# Fitting a minibinder to a DUF2958 domain

A tyrosine on a strand marked the centre of this site, with nonpolar side chains and clusters of acidic residues around it. The target was a DUF2958 domain-containing protein from Catellatospora, and the binder had 63 residues. Every structure and binding outcome here came from computation, not experiment.

Target sequence: MYEVNRPRRGHDFLPTPDRLLTVPAIYTQETVDTVDKVVHLHYFAAAGDWWITELDPQTLLAFGYVRLAAMPECAEWGYIPLDELEAAIDGLGCPVERDLHWQPTAFGQIPDAR

Starting binder: RRDLSEQVREFFERARDKLERDPSLTEKEFGSIRFFASLYAKKAGGAPYLEALEELYRRRFRR

Co-folded model of the target and the binder:
């Protein structure tokens, strides 16, 4: 993927290809209980958080849990196009950040996703 | 699991409802909703919905 905001972000939006391939393929975790789904990637901005559990590495379409700070009551599981998330800039000129210290974590163990 | 089209439509309906019905919503909070909505404008066919949200923004905040 060509990143448009890498200079502003100061780090790569995607992890290494080897780590990216460890994320379960899209549509493969539907039968896993929600609390047991492993979040492999976490992205954040002032506007919200994106916790990734599935990814198609060819299309960069992900699936995960999305919480929007202005509508936290509407937090939901859904599709997340990572290439569009990378390109997004908020009104203050800030890009979405990858949580560089994220370790694979079961969704039920993430306090902020409640 | 919803398909992508249904997810996009449902998000924009909730965003519209909040803009119309929540008098405490600030311009900064709308900016966050607008930011998130823009993630679907190109690939998922959200551009008409985003245009409708922009009109509500202009009316609400006199822009």
């Amino acid at each position: 993927m060509y990143e448009v905001n890498r200079p502003r972000r100061g780090h790569d939006f995607l992890p290494t290809p080897d780590r990216l391939l460890t994320v379960p393929a899209i549509y493969t975790q539907e039968t896993v209980d929600t609390v047991d789904k492993v979040v492999h990637l976490h992205y954040f901005a002032a506007a919200g958080d994106w916790w990734i559990t599935e990814l198609d590495p060819q299309t960069l379409l992900a699936f995960g849990y999305v919480r929007l700070a202005a509508m936290p009551e509407c937090a939901e599981w859904g599709y997340i196009p990572l290439d569009e998330l990378e390109a997004a800039i908020d009104g203050l000129g800030c890009p979405v950040e990858r949580d560089l210290h994220w370790q694979p974590t079961a969704f039920g163990q993430i306090p902020d996703a409640r | 699991r919803r398909d992508l089209s249904e997810q996009v439509r449902e998000f924009f309906e909730r965003a519209r409802d909040k803009l119309e019905r929540d008098p405490s919503l600030t311009e900064k909070e709308f900016g966050s909703i607008r930011f998130f909505a823009s993630l679907y404008a190109k690939k998922a066919g959200g551009a008409p919905y985003l245009e409708a949200l922009e009109e509500l923004y202009r009316r609400r905040f006199r822009r």

## The second helix and its surroundings

The first design changed the binder's Leu39 to arginine (Leu39Arg), and predicted affinity decreased sharply. Leucine had rested against the target's Trp50 and Leu85, whereas the variant yielded no reliable pose. A charge was probably unwelcome on that nonpolar surface, and the starting binder was retained.

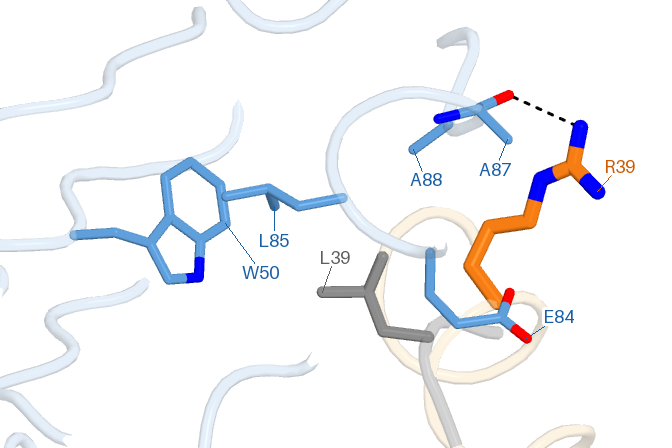
Leu39Arg near target Trp50, Glu84 and Leu85, with the old side chain gray, the new one orange and target residues blue. The close-ups each come from a single predicted structure, whose polar contacts are dashed; only those that persist from model to model count as bonds in the text.

Lys28Glu, in the same helix, was predicted to strengthen binding and became the best design so far. Neither side chain touched the target consistently, so contacts did not explain the gain.

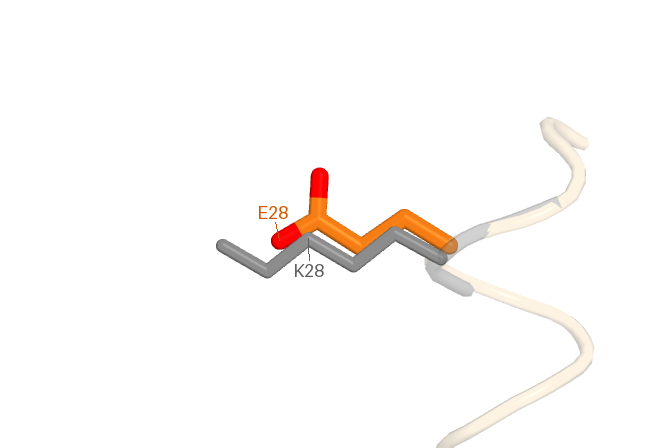
Lys28Glu, with no target residue close enough to draw.

With Ser5Arg and Leu39Ile together, predicted affinity held steady. Position 5 made no lasting contact either way. Isoleucine kept the target's Leu85 and exchanged Trp50 for Glu84, suggesting room for another aliphatic shape. Neither change was kept.

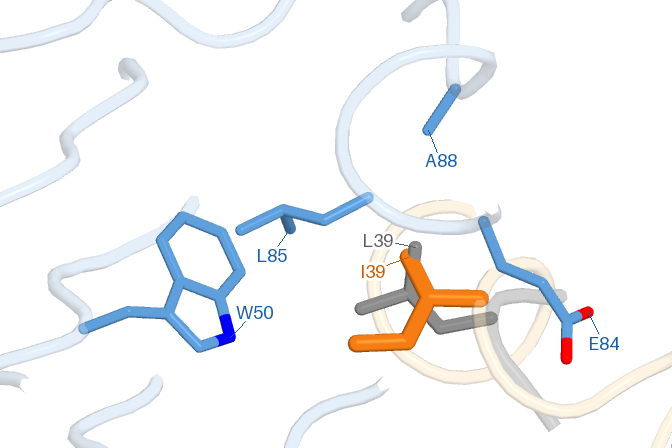
Leu39Ile beside target Trp50, Glu84 and Leu85.

## Around the target's Tyr79

Predicted affinity increased with Leu4Phe and Ser32Gly, and both were carried forward. Leu4, in the first helix, had touched only the target's Tyr79, while phenylalanine also reached Leu61 and Pro81. Gly32 barely grazed the target's Ala47, where serine had packed, and binder Tyr40 lost its contacts with Tyr79 and Pro81. The broader ring was a plausible contributor, but the changes were not separated.

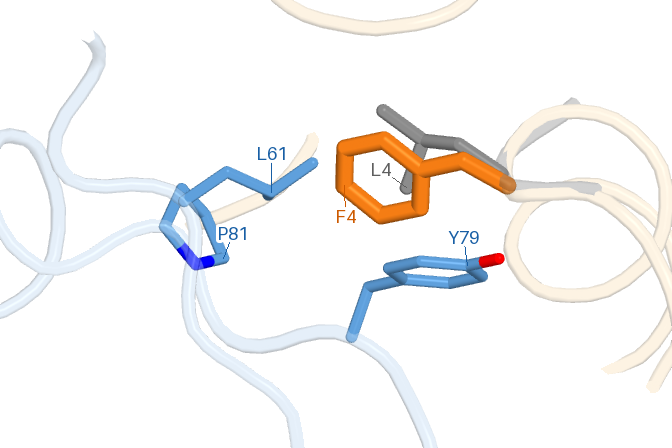
Leu4Phe against target Leu61, Tyr79 and Pro81.

Arg2Phe with Phe4Val was predicted to weaken binding greatly, and the pair was dropped. No dependable pose emerged. Arg2 had formed a salt bridge with the target's Glu76 and a hydrogen bond to the Trp77 backbone, which a phenylalanine side chain could not supply. Valine also offered less packing surface than Phe4, so either change could have mattered.

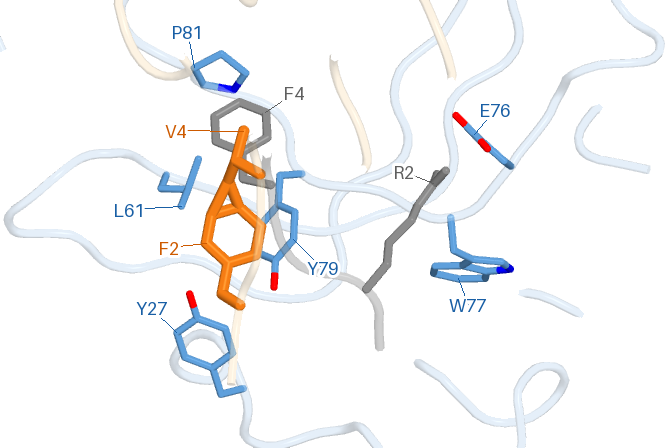
Arg2Phe and Phe4Val laid onto the earlier pose, near target Leu61, Glu76, Trp77 and Tyr79.

The next design combined Gln7Asn and Glu10His, and predicted affinity increased. The shorter Asn7 preserved packing on the target's Gly78 and Tyr79 and the hydrogen bond to the Tyr79 backbone. His10 hydrogen-bonded to the target's Glu76, where glutamate had made no steady contact and might have been repelled. Binder Arg2 and Tyr40 also regained hydrogen bonds to Tyr79. This became the best design so far.

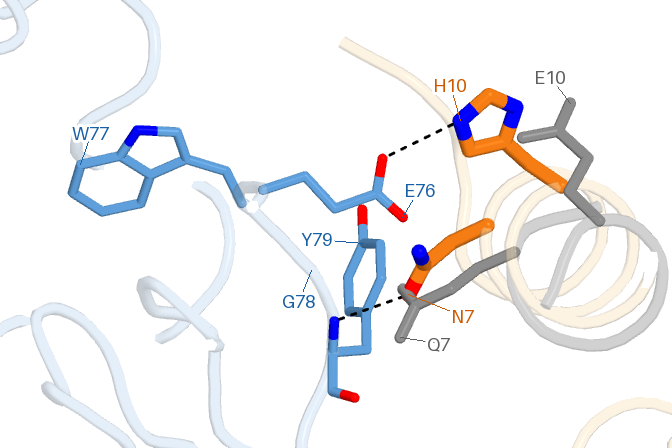
Gln7Asn and Glu10His alongside target Glu76, Gly78 and Tyr79.

Phe4Tyr and Leu25Thr together were predicted to weaken binding and were set aside. Tyrosine still packed on the target's Leu61 and Tyr79, while loop position 25 lost its faint touch on Ala70. Binder Lys18 lost its salt bridge to Glu73, and Arg1 lay near the target's like-charged Lys37. The added hydroxyl could not be singled out as the cause.

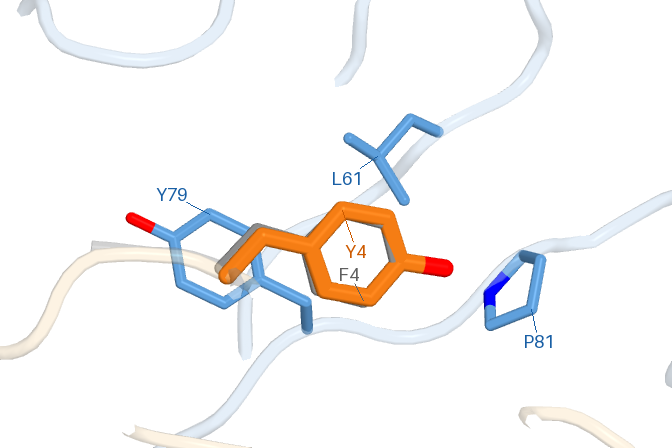
Phe4Tyr among target Leu61, Tyr79 and Pro81.

Restoring two original residues through Phe4Leu and Asn7Gln decreased predicted affinity steeply, so both were discarded. Gln7 made the same contacts as asparagine, but Leu4 no longer reached the target's Leu61. This fitted a preference for phenylalanine at position 4 without isolating it.

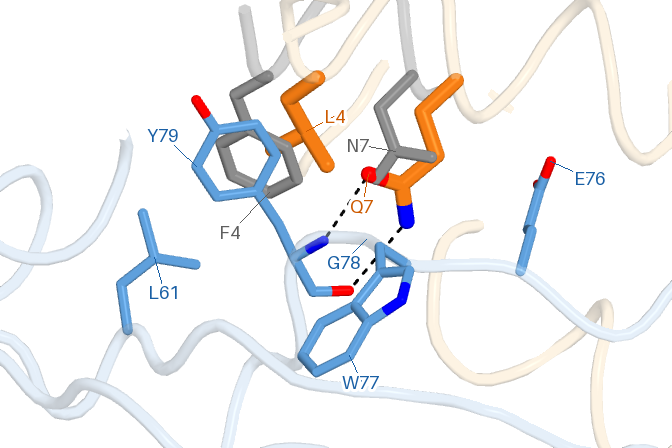
Phe4Leu and Asn7Gln near target Leu61, Gly78 and Tyr79.

## The nonpolar patch near Trp50 and the edge at Glu76

Leu39Ile, now tried alone, left predicted affinity about the same and was not adopted. Isoleucine retained the target's Glu84 and Leu85 and added Pro81, while binder Phe35 lost Trp50. Either aliphatic residue seemed to suit this position.

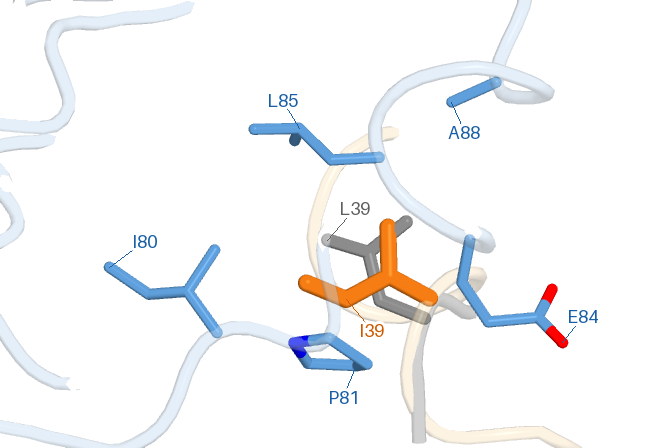
Leu39Ile next to target Pro81, Glu84 and Leu85.

For Phe35Leu, predicted affinity was essentially unchanged. The ring had spanned the target's Ala47, Trp50, Ala88, Ile89, Asp90 and Val96, whereas leucine touched only Ala88 and Asp90. The contacts did not explain why so much lost packing cost so little. Phe35 stayed.

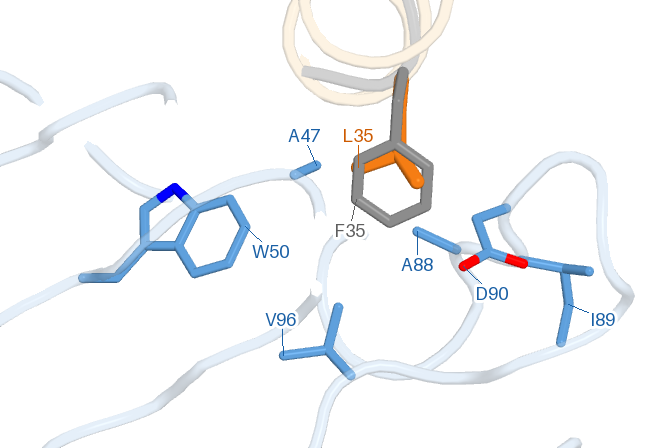
Phe35Leu near target Ala47, Trp50, Ala88, Ile89, Asp90 and Val96.

A design carrying Val8Ala and Arg14Lys, both in the first helix, was predicted to weaken binding substantially. Lysine kept arginine's salt bridge to the target's Glu76 and packing on Cys74, and position 8 had no steady target contact either way. Trimming valine might have loosened the binder's own fold, but that was conjecture. The pair was rejected.

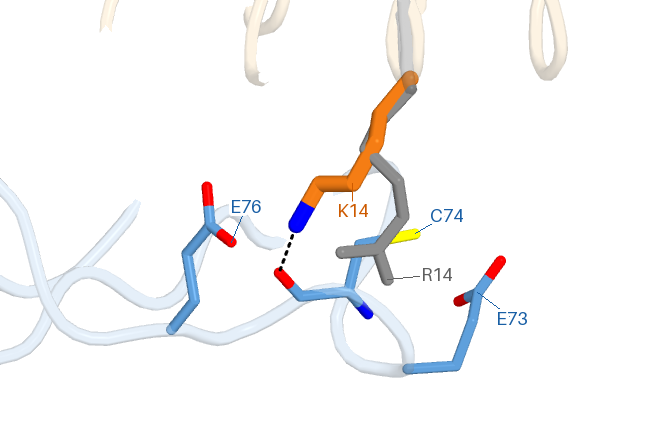
Arg14Lys facing target Glu73, Cys74 and Glu76.

Asp3Ser with Phe36Trp was predicted to strengthen binding, giving a new best design so far. Loop position 3 only brushed the target's Tyr79 before and after. Tryptophan retained phenylalanine's packing on Trp50, Val66 and Leu68 and extended to Ile80 and Leu85, while binder Lys42 gained a salt bridge to Glu84. Fuller coverage of the nonpolar patch was a likely reason, although removing an acidic residue near an acidic target could also have helped.

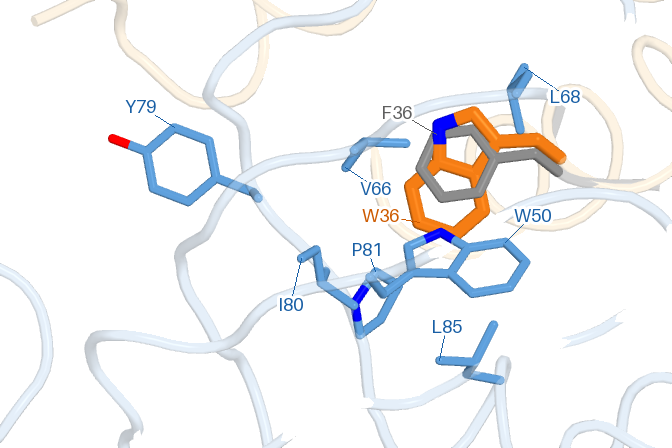
Phe36Trp against target Trp50, Val66, Leu68, Ile80 and Leu85.

Pairing Arg14Lys with Glu20Leu made little difference to predicted affinity, and neither was kept. Lysine maintained the salt bridge to the target's Glu76 and hydrogen-bonded to the backbone of Cys74 instead of Glu73. Position 20 stayed clear of the interface. Lysine therefore appeared tolerable here.

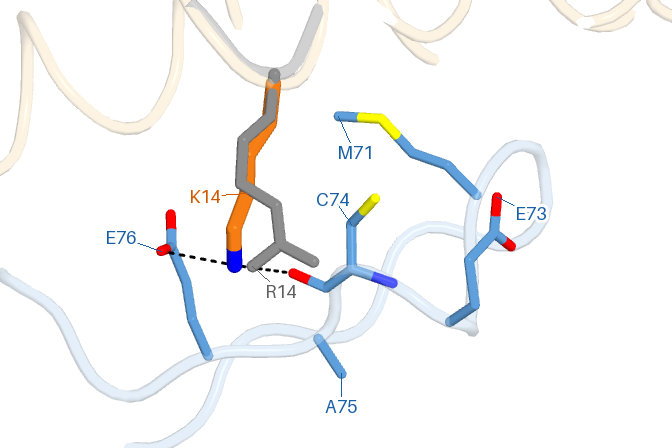
Arg14Lys beside target Glu73, Cys74 and Glu76.

When Arg14Lys came with Gly46Leu, predicted affinity decreased markedly. Lysine again bridged to the target's Glu76, position 46 made no steady contact, and binder Phe35 lost Trp50. Since lysine had just been tolerated, suspicion fell on replacing the loop glycine, which can adopt backbone angles unfavorable to leucine. Both changes were dropped.

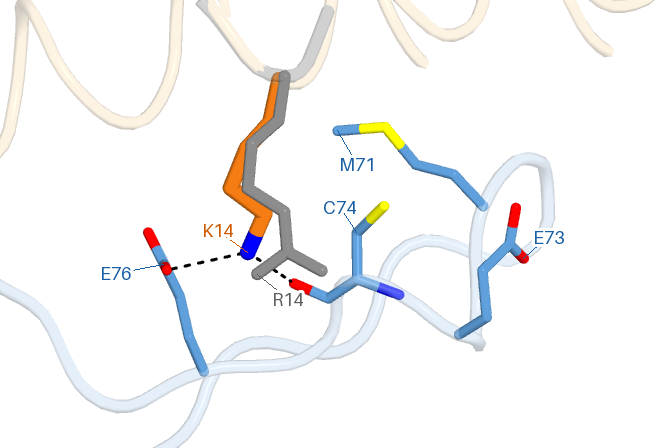
Arg14Lys near target Met71, Glu73, Cys74 and Glu76.

Arg14Phe alone was predicted to weaken binding severely and was not retained. The ring still packed on the target's Cys74, but the Glu76 salt bridge and the hydrogen bond to the Glu73 backbone disappeared. This acidic edge apparently needed a positively charged partner.

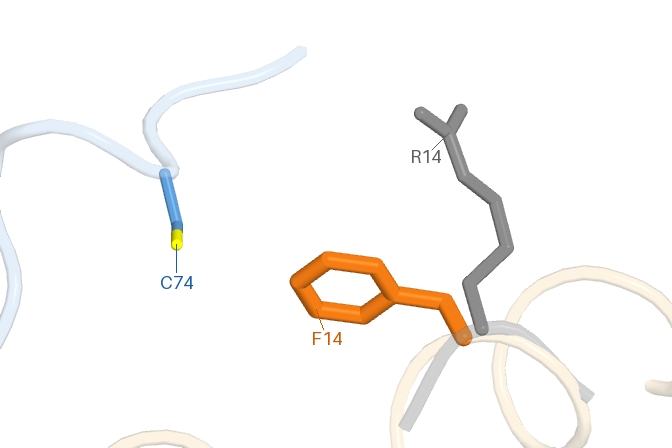
Arg14Phe near target Cys74, with the old binder laid onto the new pose.

Phe35Leu, repeated with Ser3 and Trp36 in place, produced a large decrease in predicted affinity. Leucine again reached only the target's Ala88 and Asp90, but now binder Trp36 also lost Leu85 and Lys42 lost its salt bridge to Glu84. Phe35, which was kept, may have helped position those neighbours. A change tolerated in one background had proved costly in another.

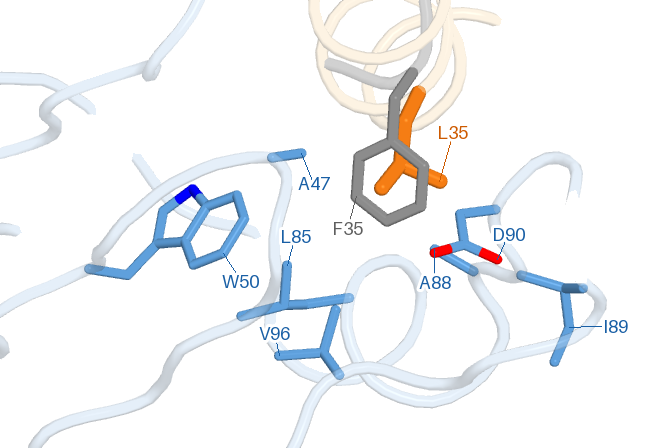
Phe35Leu near target Trp50, Leu85, Ala88 and Asp90.

## The Tyr79 backbone and Asp83

Asn7His and Lys43His together were predicted to weaken binding considerably and were left behind. His7 packed on the target's Tyr79 without the backbone hydrogen bond, and binder His10 lost its bond to Glu76. His43 touched Pro81 and Glu84 but, being shorter than lysine and usually uncharged, lacked the salt bridge to Asp83. Either change might have been responsible.

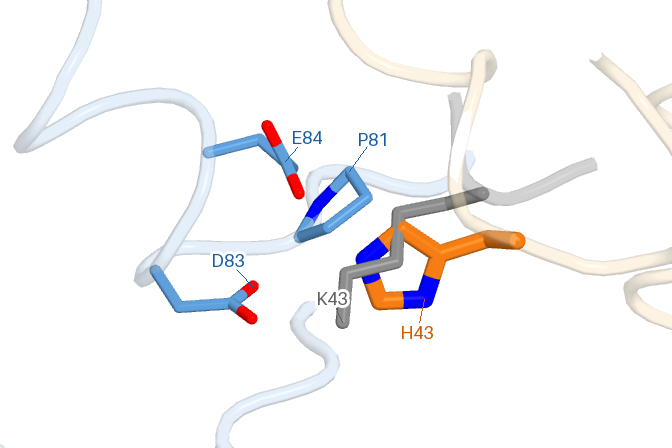
Lys43His near target Pro81, Asp83 and Glu84.

## The assembled interface

The best design overall carried Asp3Ser, Leu4Phe, Gln7Asn, Glu10His, Lys28Glu, Ser32Gly and Phe36Trp. Its interface was modelled with confidence, and its predicted affinity was far above that of the starting binder.

Final binder: RRSFSENVRHFFERARDKLERDPSLTEEEFGGIRFWASLYAKKAGGAPYLEALEELYRRRFRR

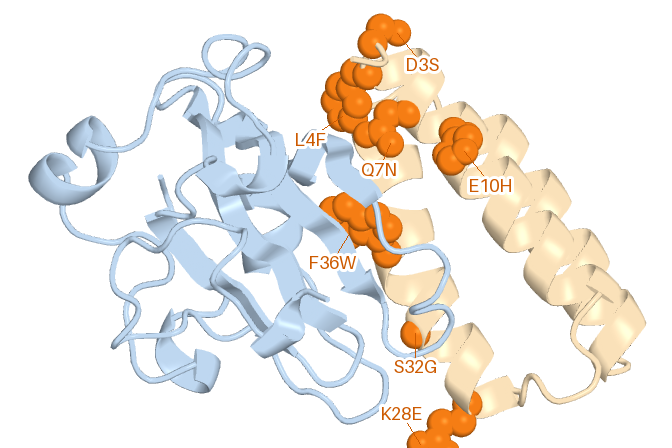
The final complex, with the target pale blue, the binder pale orange and side chains that differ from the start as orange spheres.

## What the target wanted from a binder

The predictions favored large aromatics over the target's nonpolar patch around Trp50, with binder Phe35 and Trp36 beside a leucine or isoleucine at 39. Around the target's Tyr79, they favored designs with Phe4 for packing and Asn7 for a hydrogen bond to the backbone.

At the acidic edges, they favored arginine, or possibly lysine, at binder position 14 and His10 near the target's Glu76, with Lys43 facing Asp83. Binder Arg1, Lys18 and Lys42 supplied further salt bridges, though none was tested directly. Glu28 was favored without any steady contact.

The clearest things to avoid, by these predictions, were arginine at 39, phenylalanine at 14, and leucine at 35 once Ser3 and Trp36 were present. Shrinking Phe4, replacing Arg2, Val8 or Gly46, and placing histidine at 7 or 43 also looked risky, although that evidence came only from paired changes.